Target, a CARD domain-containing protein from Characoidei: LSADELSKVRLELIARVSEAVLKDVIDGLRSSNPPVLTGREANQILQANQVQEDRVGQLVDMVYNKGDVASVLMISILEQKDKHLTEKLDPEVKMNFKLQNNIFPC

Starting nanobody (VHH), numbered sequentially along the chain: QVQLVETGGGLVQPGGSLKLSCAASGSILSKSLNGWYRQAPGKQRELVATMYGGVTFNSEDSVKGRFTISRDNAKNTVYLQMNSLKPEDTAVYYCNAKSFRGGIRSYWGQGTQVTVSS

The two are predicted to dock like this:
Amino acid sequence: LSADELSKVRLELIARVSEAVLKDVIDGLRSSNPPVLTGREANQILQANQVQEDRVGQLVDMVYNKGDVASVLMISILEQKDKHLTEKLDPEVKMNFKLQNNIFPC
Amino acid sequence: QVQLVETGGGLVQPGGSLKLSCAASGSILSKSLNGWYRQAPGKQRELVATMYGGVTFNSEDSVKGRFTISRDNAKNTVYLQMNSLKPEDTAVYYCNAKSFRGGIRSYWGQGTQVTVSS
Repeated sequence: LSADELSKVRLELIARVSEAVLKDVIDGLRSSNPPVLTGREANQILQANQVQEDRVGQLVDMVYNKGDVASVLMISILEQKDKHLTEKLDPEVKMNFKLQNNIFPC
Repeated sequence: QVQLVETGGGLVQPGGSLKLSCAASGSILSKSLNGWYRQAPGKQRELVATMYGGVTFNSEDSVKGRFTISRDNAKNTVYLQMNSLKPEDTAVYYCNAKSFRGGIRSYWGQGTQVTVSS
């Protein structure tokens, strides 16, 4: 489920995730308990790719292949680190954010 | 119609502890991303801790080692154990559950006040 949602936004993440946000996401995935990414995996993403878009693509693919738990946590960290990014994701994600925002006044 | 209700807030002295509870009206917590957020006066709401599938993450360096998220699936309840509390932890604490079925759906509680003061 969550891996499916991450796959749907792959192209948008490649286009919009900044270098700072990429590093924050990797740090978050390494510091989870238990860790989602190892140090080797983080180095592979950052050191084997010279182009930012390739780094983001590899991160997304690696997280997707790790399954729903990893994908859910990545989405959660992205929301914290760049709320405006999540607002610019595909329309299905935007529609769900509008639904979540109607809880407090009522 | 999912409802989340936070309890356990209150006034506590610096160095003290509180355990917050978030009870859900349905069996959604075990299949959702569970999170605790806080909002101090004049600040934006920030993630404190989250968990999914038995994996936990604390987003704030200032709370690492002091705050622990956990879940009791039998009671359909998520907890935040807060230790070594500091005045800077004063905030309204909100429980959140996110479902990823057919998109991202997010459910929030009304919040519980935590005040750390001598």

All structures and binding effects here are computed, and confirming them would take experiments.

## Variant 1

Summary line: p.Leu33Glu and predicted binding to the target. Direction: upward. In CDR1, the binder's Leu33 packs against target Val72 and Ser76, both helical. Glutamate keeps the Val72 contact and hydrogen-bonds to Ser76, and the pose shifts. A side chain with a nonpolar stem and a polar tip plausibly suits this mixed surface. The variant becomes the running best.

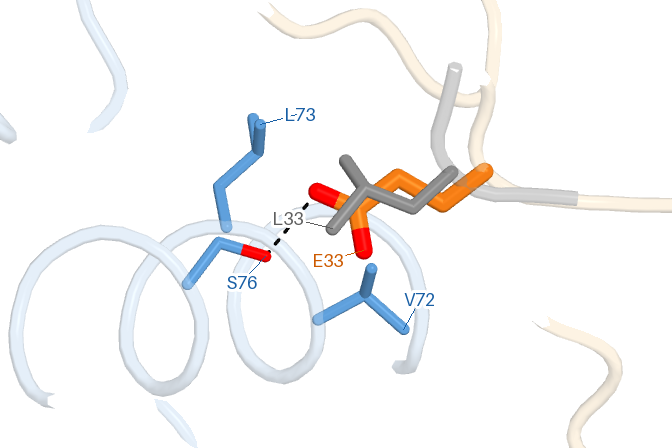
Close-up of p.Leu33Glu, with the old side chain in gray, the new one in orange, and target Val72, Leu73 and Ser76 in blue. Dashes in these pictures mark polar contacts in a single prediction; only those that persist from model to model count as bonds in the text.

## Variant 2

Scoring p.Tyr52Val suggests essentially unchanged binding to the target. Tyrosine and valine both reach target Val69 and Val72 from this CDR2 position, so the ring seems dispensable. As the pose shifts, binder Arg45 picks up target Phe104, target Leu73 passes from binder Val55 to Phe57, and binder Phe100 leaves target Ser2. The running best keeps Tyr52.

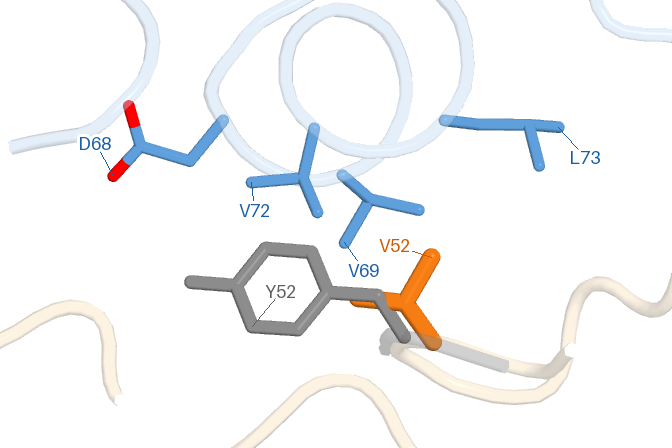
Close-up of p.Tyr52Val with target Asp68, Val69, Val72 and Leu73.

## Variant 3

All told, the p.Arg105Asn variant is predicted to bind the target no differently. Arg105, in CDR3, only grazes target Asn96, and asparagine finds no lasting partner. The pose moves, again handing target Leu73 from binder Val55 to Phe57. The arginine apparently contributes little, and the mutation is not kept.

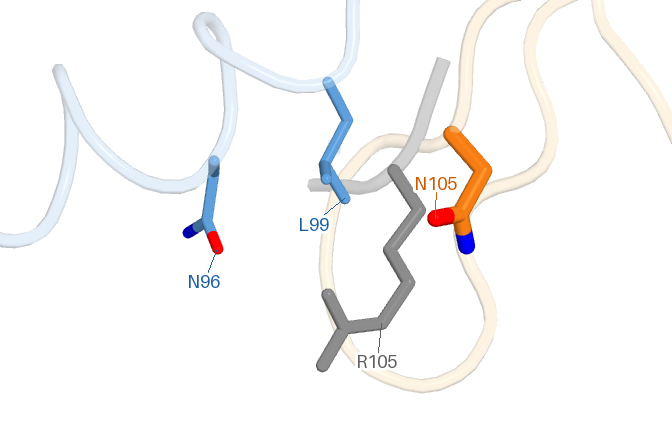
Close-up of p.Arg105Asn with target Asn96 and Leu99.

## Variant 4

Variant p.Val55Pro -> large predicted affinity loss. The binder's Val55, in CDR2, sits against target Pro34, Val69 and Leu73, a hydrophobic patch where a loop meets a helix. With proline, no reliable complex emerges. Its ring restricts the backbone and may distort CDR2 just where binder Thr56 makes a main-chain hydrogen bond with target Asn33. Val55 stays.

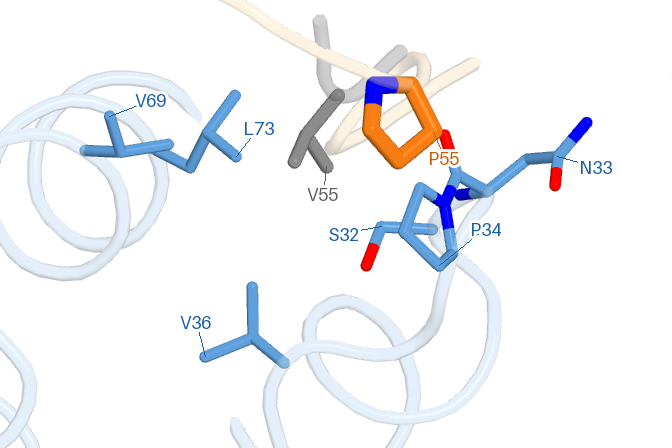
Close-up of p.Val55Pro laid onto the earlier pose, with target Ser32, Asn33, Pro34, Val36, Val69 and Leu73.

## Variant 5

Per the model, p.Phe57Ile + p.Ile104Leu probably impairs recognition of the target severely. Phe57, in CDR2, lies against target Gly28 and Ile77, while Ile104, in CDR3, only brushes target Glu5 and Asn96. The variant cannot be placed with confidence. Losing a flat ring over the glycine is a plausible cause, but the two mutations are not separated. Neither is kept.

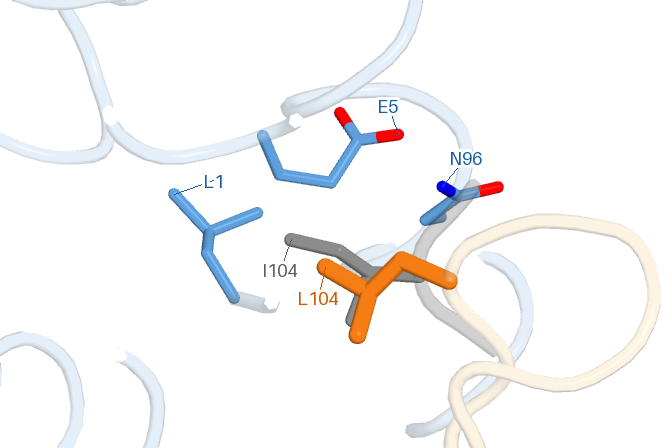
Close-up of p.Ile104Leu laid onto the earlier pose, with target Leu1, Glu5 and Asn96.

## Variant 6

Predicted affinity for the target following p.Val55Met + p.Phe100Tyr, with the running best as reference, decreases. Methionine retains the valine's contacts with target Pro34, Val69 and Leu73 and extends to Val36. In CDR3, tyrosine keeps the phenylalanine's contact with target Val72 but loses Ser2. Methionine's flexibility or tyrosine's added hydroxyl could each carry a cost, and the contacts do not settle which. Both are dropped.

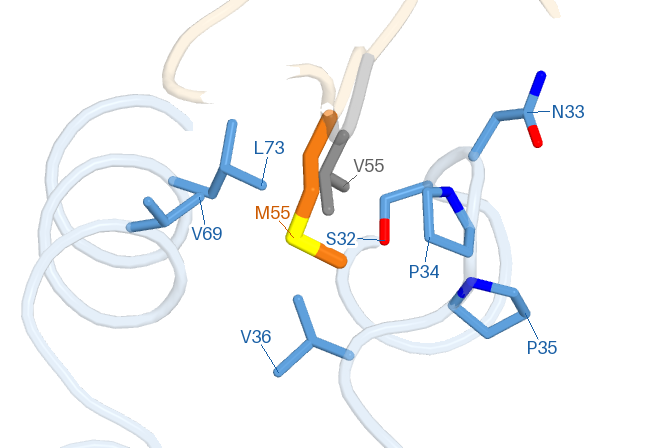
Close-up of p.Val55Met with target Ser32, Asn33, Pro34, Pro35, Val36, Val69 and Leu73.

## Variant 7

Summary line: p.Arg105Ile and predicted binding to the target. Direction: none to speak of. Where the binder's arginine skims target Asn96, isoleucine rests against target Gln100 in a shifted pose. Charged, polar and hydrophobic side chains perform alike here, which suggests a peripheral position. The running best is unchanged.

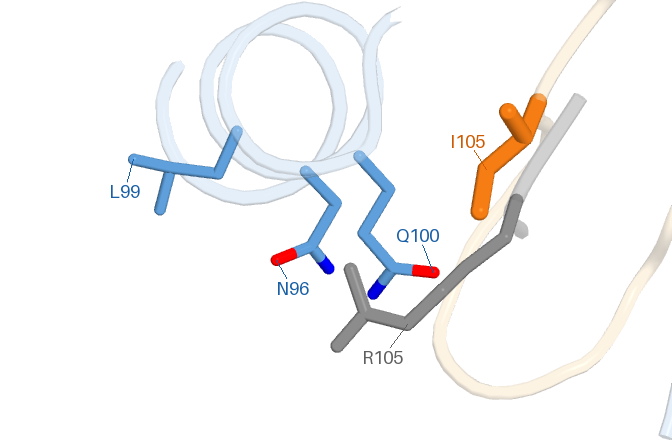
Close-up of p.Arg105Ile with target Asn96, Leu99 and Gln100.

## Variant 8

Scoring p.Phe57Asp suggests much poorer binding to the target. The ring that covers target Gly28 and Ile77 gives way to a short, charged side chain, and no dependable pose results. Aspartate probably covers too little of this nonpolar surface and would be costly to strip of water there. It is discarded.

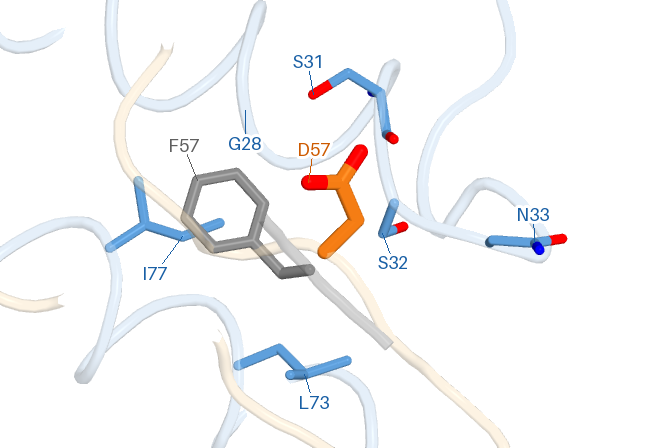
Close-up of p.Phe57Asp laid onto the earlier pose, with target Gly28, Ser31, Ser32, Asn33, Leu73 and Ile77.

## Variant 9

All told, the p.Phe57Trp variant is predicted to bind the target more strongly. Tryptophan keeps target Gly28 and Ile77, spreads to Ser32 and Gln80, and hydrogen-bonds to the Gly28 backbone. Glycine leaves room for a broad ring, and the indole offers a donor that phenylalanine lacks, which likely explains the fit.

The pose also shifts: binder Phe100 trades target Ser2 for Lys98, and binder Ile104 settles against target Met95 and Lys98. The running best now carries Glu33 and Trp57.

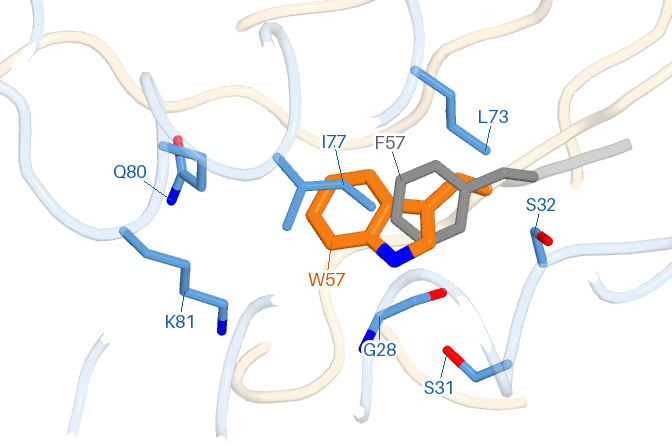
Close-up of p.Phe57Trp with target Gly28, Ser31, Ser32, Leu73, Ile77, Gln80 and Lys81.

## Variant 10

Variant p.Lys98Gln -> large predicted affinity loss. The binder's Lys98, in CDR3, has only a glancing contact with the target's own Lys98, yet glutamine leaves no credible pose. That contact does not explain the result. In the starting design the binder's lysine forms a salt bridge with target Glu79, so its charge may still matter, or it may support the loop's shape. The lysine stays.

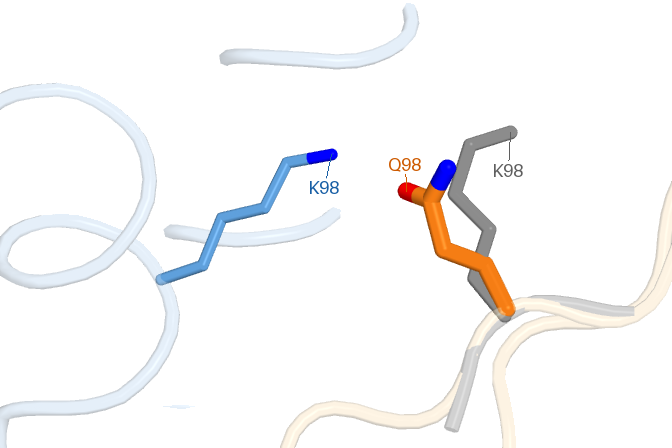
Close-up of the binder's p.Lys98Gln laid onto the earlier pose, with target Lys98.

## Variant 11

Per the model, p.Tyr52Val + p.Gly54Asn probably enhances recognition of the target. Tyr52 by now hydrogen-bonds to target Asp68 and packs against Asp68, Val69 and Val72. Valine gives up Asp68 and adds Leu73, making its contacts wholly hydrophobic. Asn54, also in CDR2, stays at the fringe of target Asn33 and Pro34, as glycine does. Binder Trp57 gains a hydrogen bond to target Ser31, while framework Leu47 loses a backbone hydrogen bond to target Gln80.

Val52 alone is neutral in an earlier background and Asn54 is untested alone, so the credit goes to the pair. Both join the running best.

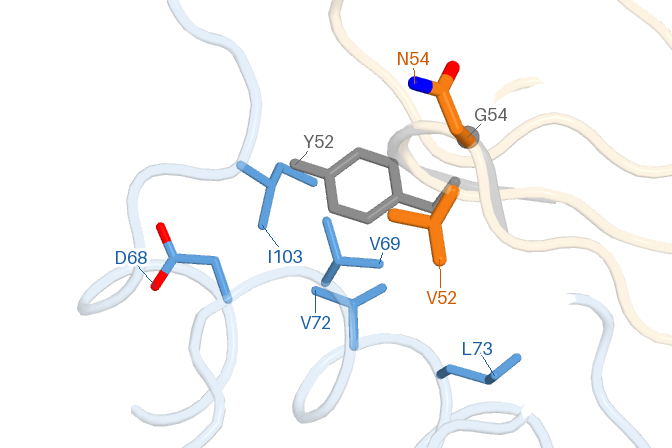
Close-up of p.Tyr52Val + p.Gly54Asn with target Asp68, Val69, Val72, Leu73 and Ile103.

## Variant 12

Predicted affinity for the target following p.Glu33Leu + p.Trp57Tyr, with the running best as reference, decreases sharply. Leucine holds target Val72 but forfeits the Ser76 hydrogen bond. Tyrosine still packs against target Gly28, Leu73 and Ile77, but loses the Ser32 contact and the bonds to Gly28 and Ser31. New hydrogen bonds to target Gln80, from Tyr57 and through a backbone interaction involving binder Ser59, apparently fail to compensate. Either mutation could be responsible, and neither is kept.

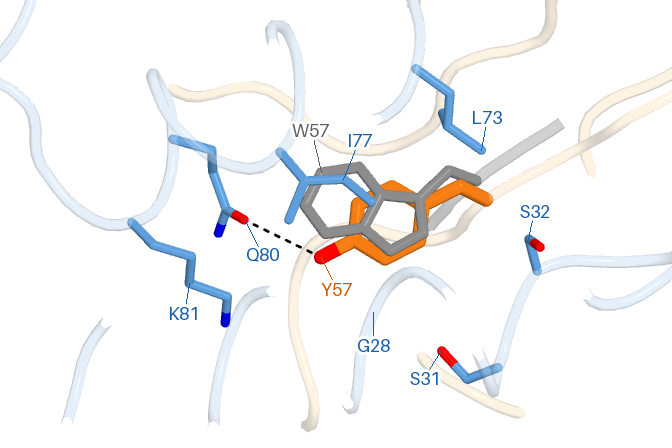
Close-up of p.Trp57Tyr with target Gly28, Ser31, Ser32, Leu73, Ile77, Gln80 and Lys81.

## Variant 13

Summary line: p.Phe100Met and predicted binding to the target. Direction: essentially none. The binder's Phe100 nestles among target Val72, Lys98, Leu99, Ile103 and Phe104. In a shifted pose, methionine lies against Asp68, Val69 and Val72, with a backbone hydrogen bond to Ser2. One set of contacts seems to substitute for the other. The running best retains Phe100.

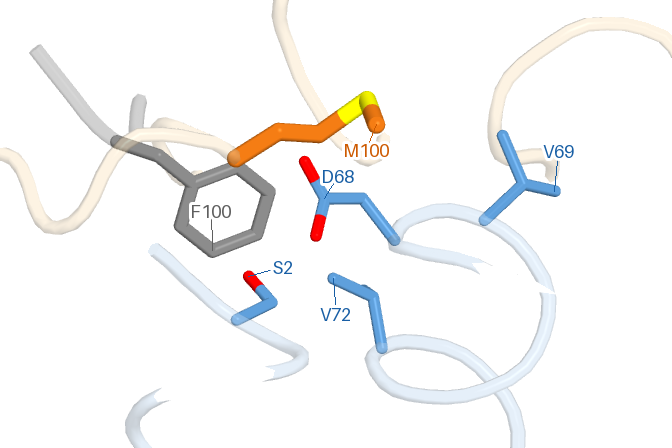
Close-up of p.Phe100Met, the old binder laid onto the new pose, with target Ser2, Asp68, Val69 and Val72.

## Variant 14

Scoring p.Glu33Lys suggests far poorer binding to the target. Glutamate touches target Val72 and hydrogen-bonds to Ser76, whereas the lysine variant has no trustworthy pose. Uncharged leucine supports a complex here, so the lost bond is probably not the whole cause. Lysine's length or positive charge may be a poor fit. Glu33 stays.

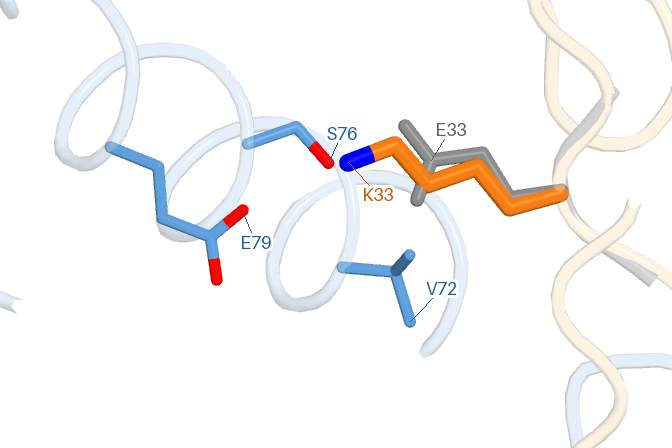
Close-up of p.Glu33Lys laid onto the earlier pose, with target Val72, Ser76 and Glu79.

## Variant 15

All told, the p.Thr56Asp variant is predicted to bind the target more weakly. Both residues make the main-chain hydrogen bond from CDR2 to target Asn33. Binder Leu47 regains its backbone bond to target Gln80, but Trp57 no longer packs against that glutamine. Threonine's branched side chain may help hold the neighboring tryptophan in place, though the contacts offer little evidence. Thr56 is retained.

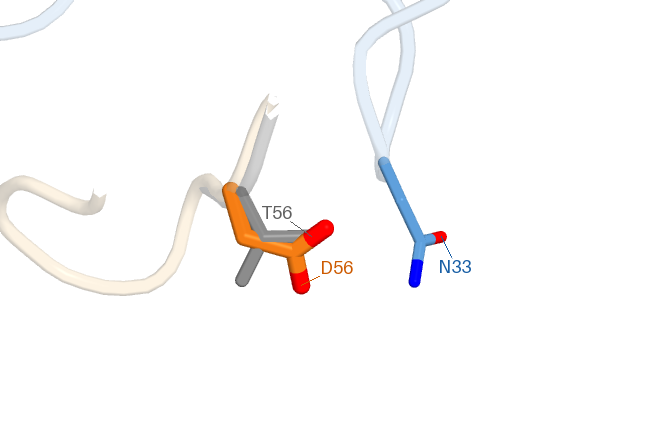
Close-up of p.Thr56Asp with target Asn33.

## Variant 16

Variant p.Gly53Trp + p.Val55Leu -> large predicted affinity loss. In CDR2, tryptophan packs against target Val69, which glycine hardly reaches, and leucine keeps the valine's contacts with Pro34 and Val69. The pose shifts, and binder Ile104 loses target Met95. Binder Leu47 swaps packing on target Gln80 for a backbone bond, while Ser59 moves against that glutamine. Added bulk may crowd the loop, but neither mutation can be singled out. Both are dropped.

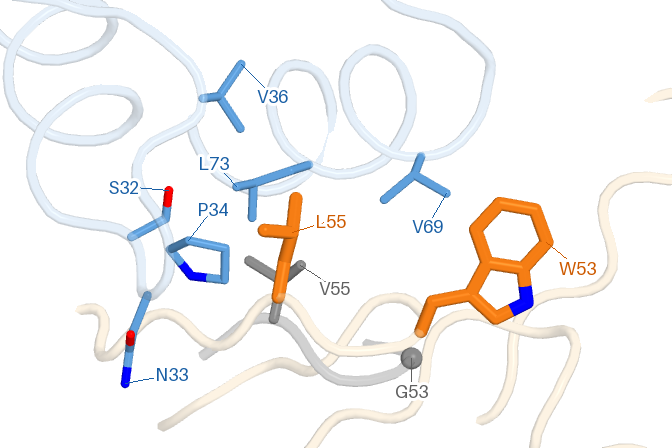
Close-up of p.Gly53Trp + p.Val55Leu with target Ser32, Asn33, Pro34, Val36, Val69 and Leu73.

## Final design

The overall best is variant 11, carrying p.Leu33Glu + p.Tyr52Val + p.Gly54Asn + p.Phe57Trp. Its predicted binding is far better than that of the starting design, with moderate confidence in the modelled interface.

Final sequence: QVQLVETGGGLVQPGGSLKLSCAASGSILSKSENGWYRQAPGKQRELVATMVGNVTWNSEDSVKGRFTISRDNAKNTVYLQMNSLKPEDTAVYYCNAKSFRGGIRSYWGQGTQVTVSS

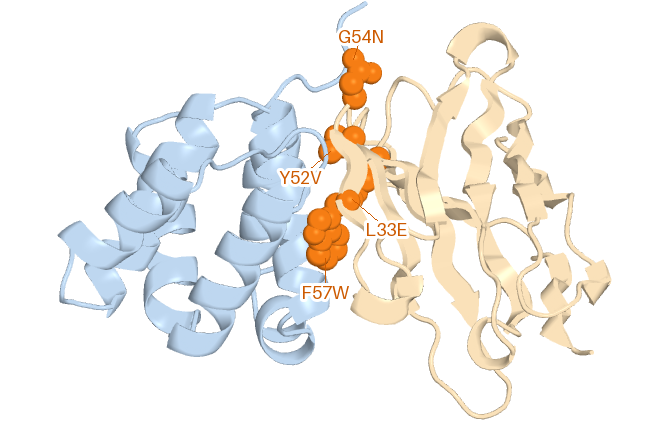
The whole final complex, target in pale blue and binder in pale orange, with side chains that differ from the start as orange spheres.

## What the target wants

The predictions favor tryptophan at binder position 57, covering target Gly28, Leu73 and Ile77 and hydrogen-bonding to Gly28 and Ser31. At position 33 they favor glutamate, which touches target Val72 and bonds to Ser76. Compact hydrophobic side chains suit the patch around target Pro34, Val69 and Val72: valine at 55, and valine at 52 when paired with Asn54. Threonine is preferred over aspartate at 56, whose backbone pairs with target Asn33.

In CDR3, the predictions favor keeping Lys98, accept phenylalanine or methionine at 100, and are indifferent among the residues tried at 105. Binder Lys31, Leu47 and Ile104 round out the interface against target Phe104, Gln80 and Met95, respectively.

The predictions disfavor lysine at 33, proline at 55, aspartate at 57 and glutamine at 98. Larger residues at 53 and 55, and isoleucine or tyrosine at 57, also fare poorly, though each is seen only alongside another mutation.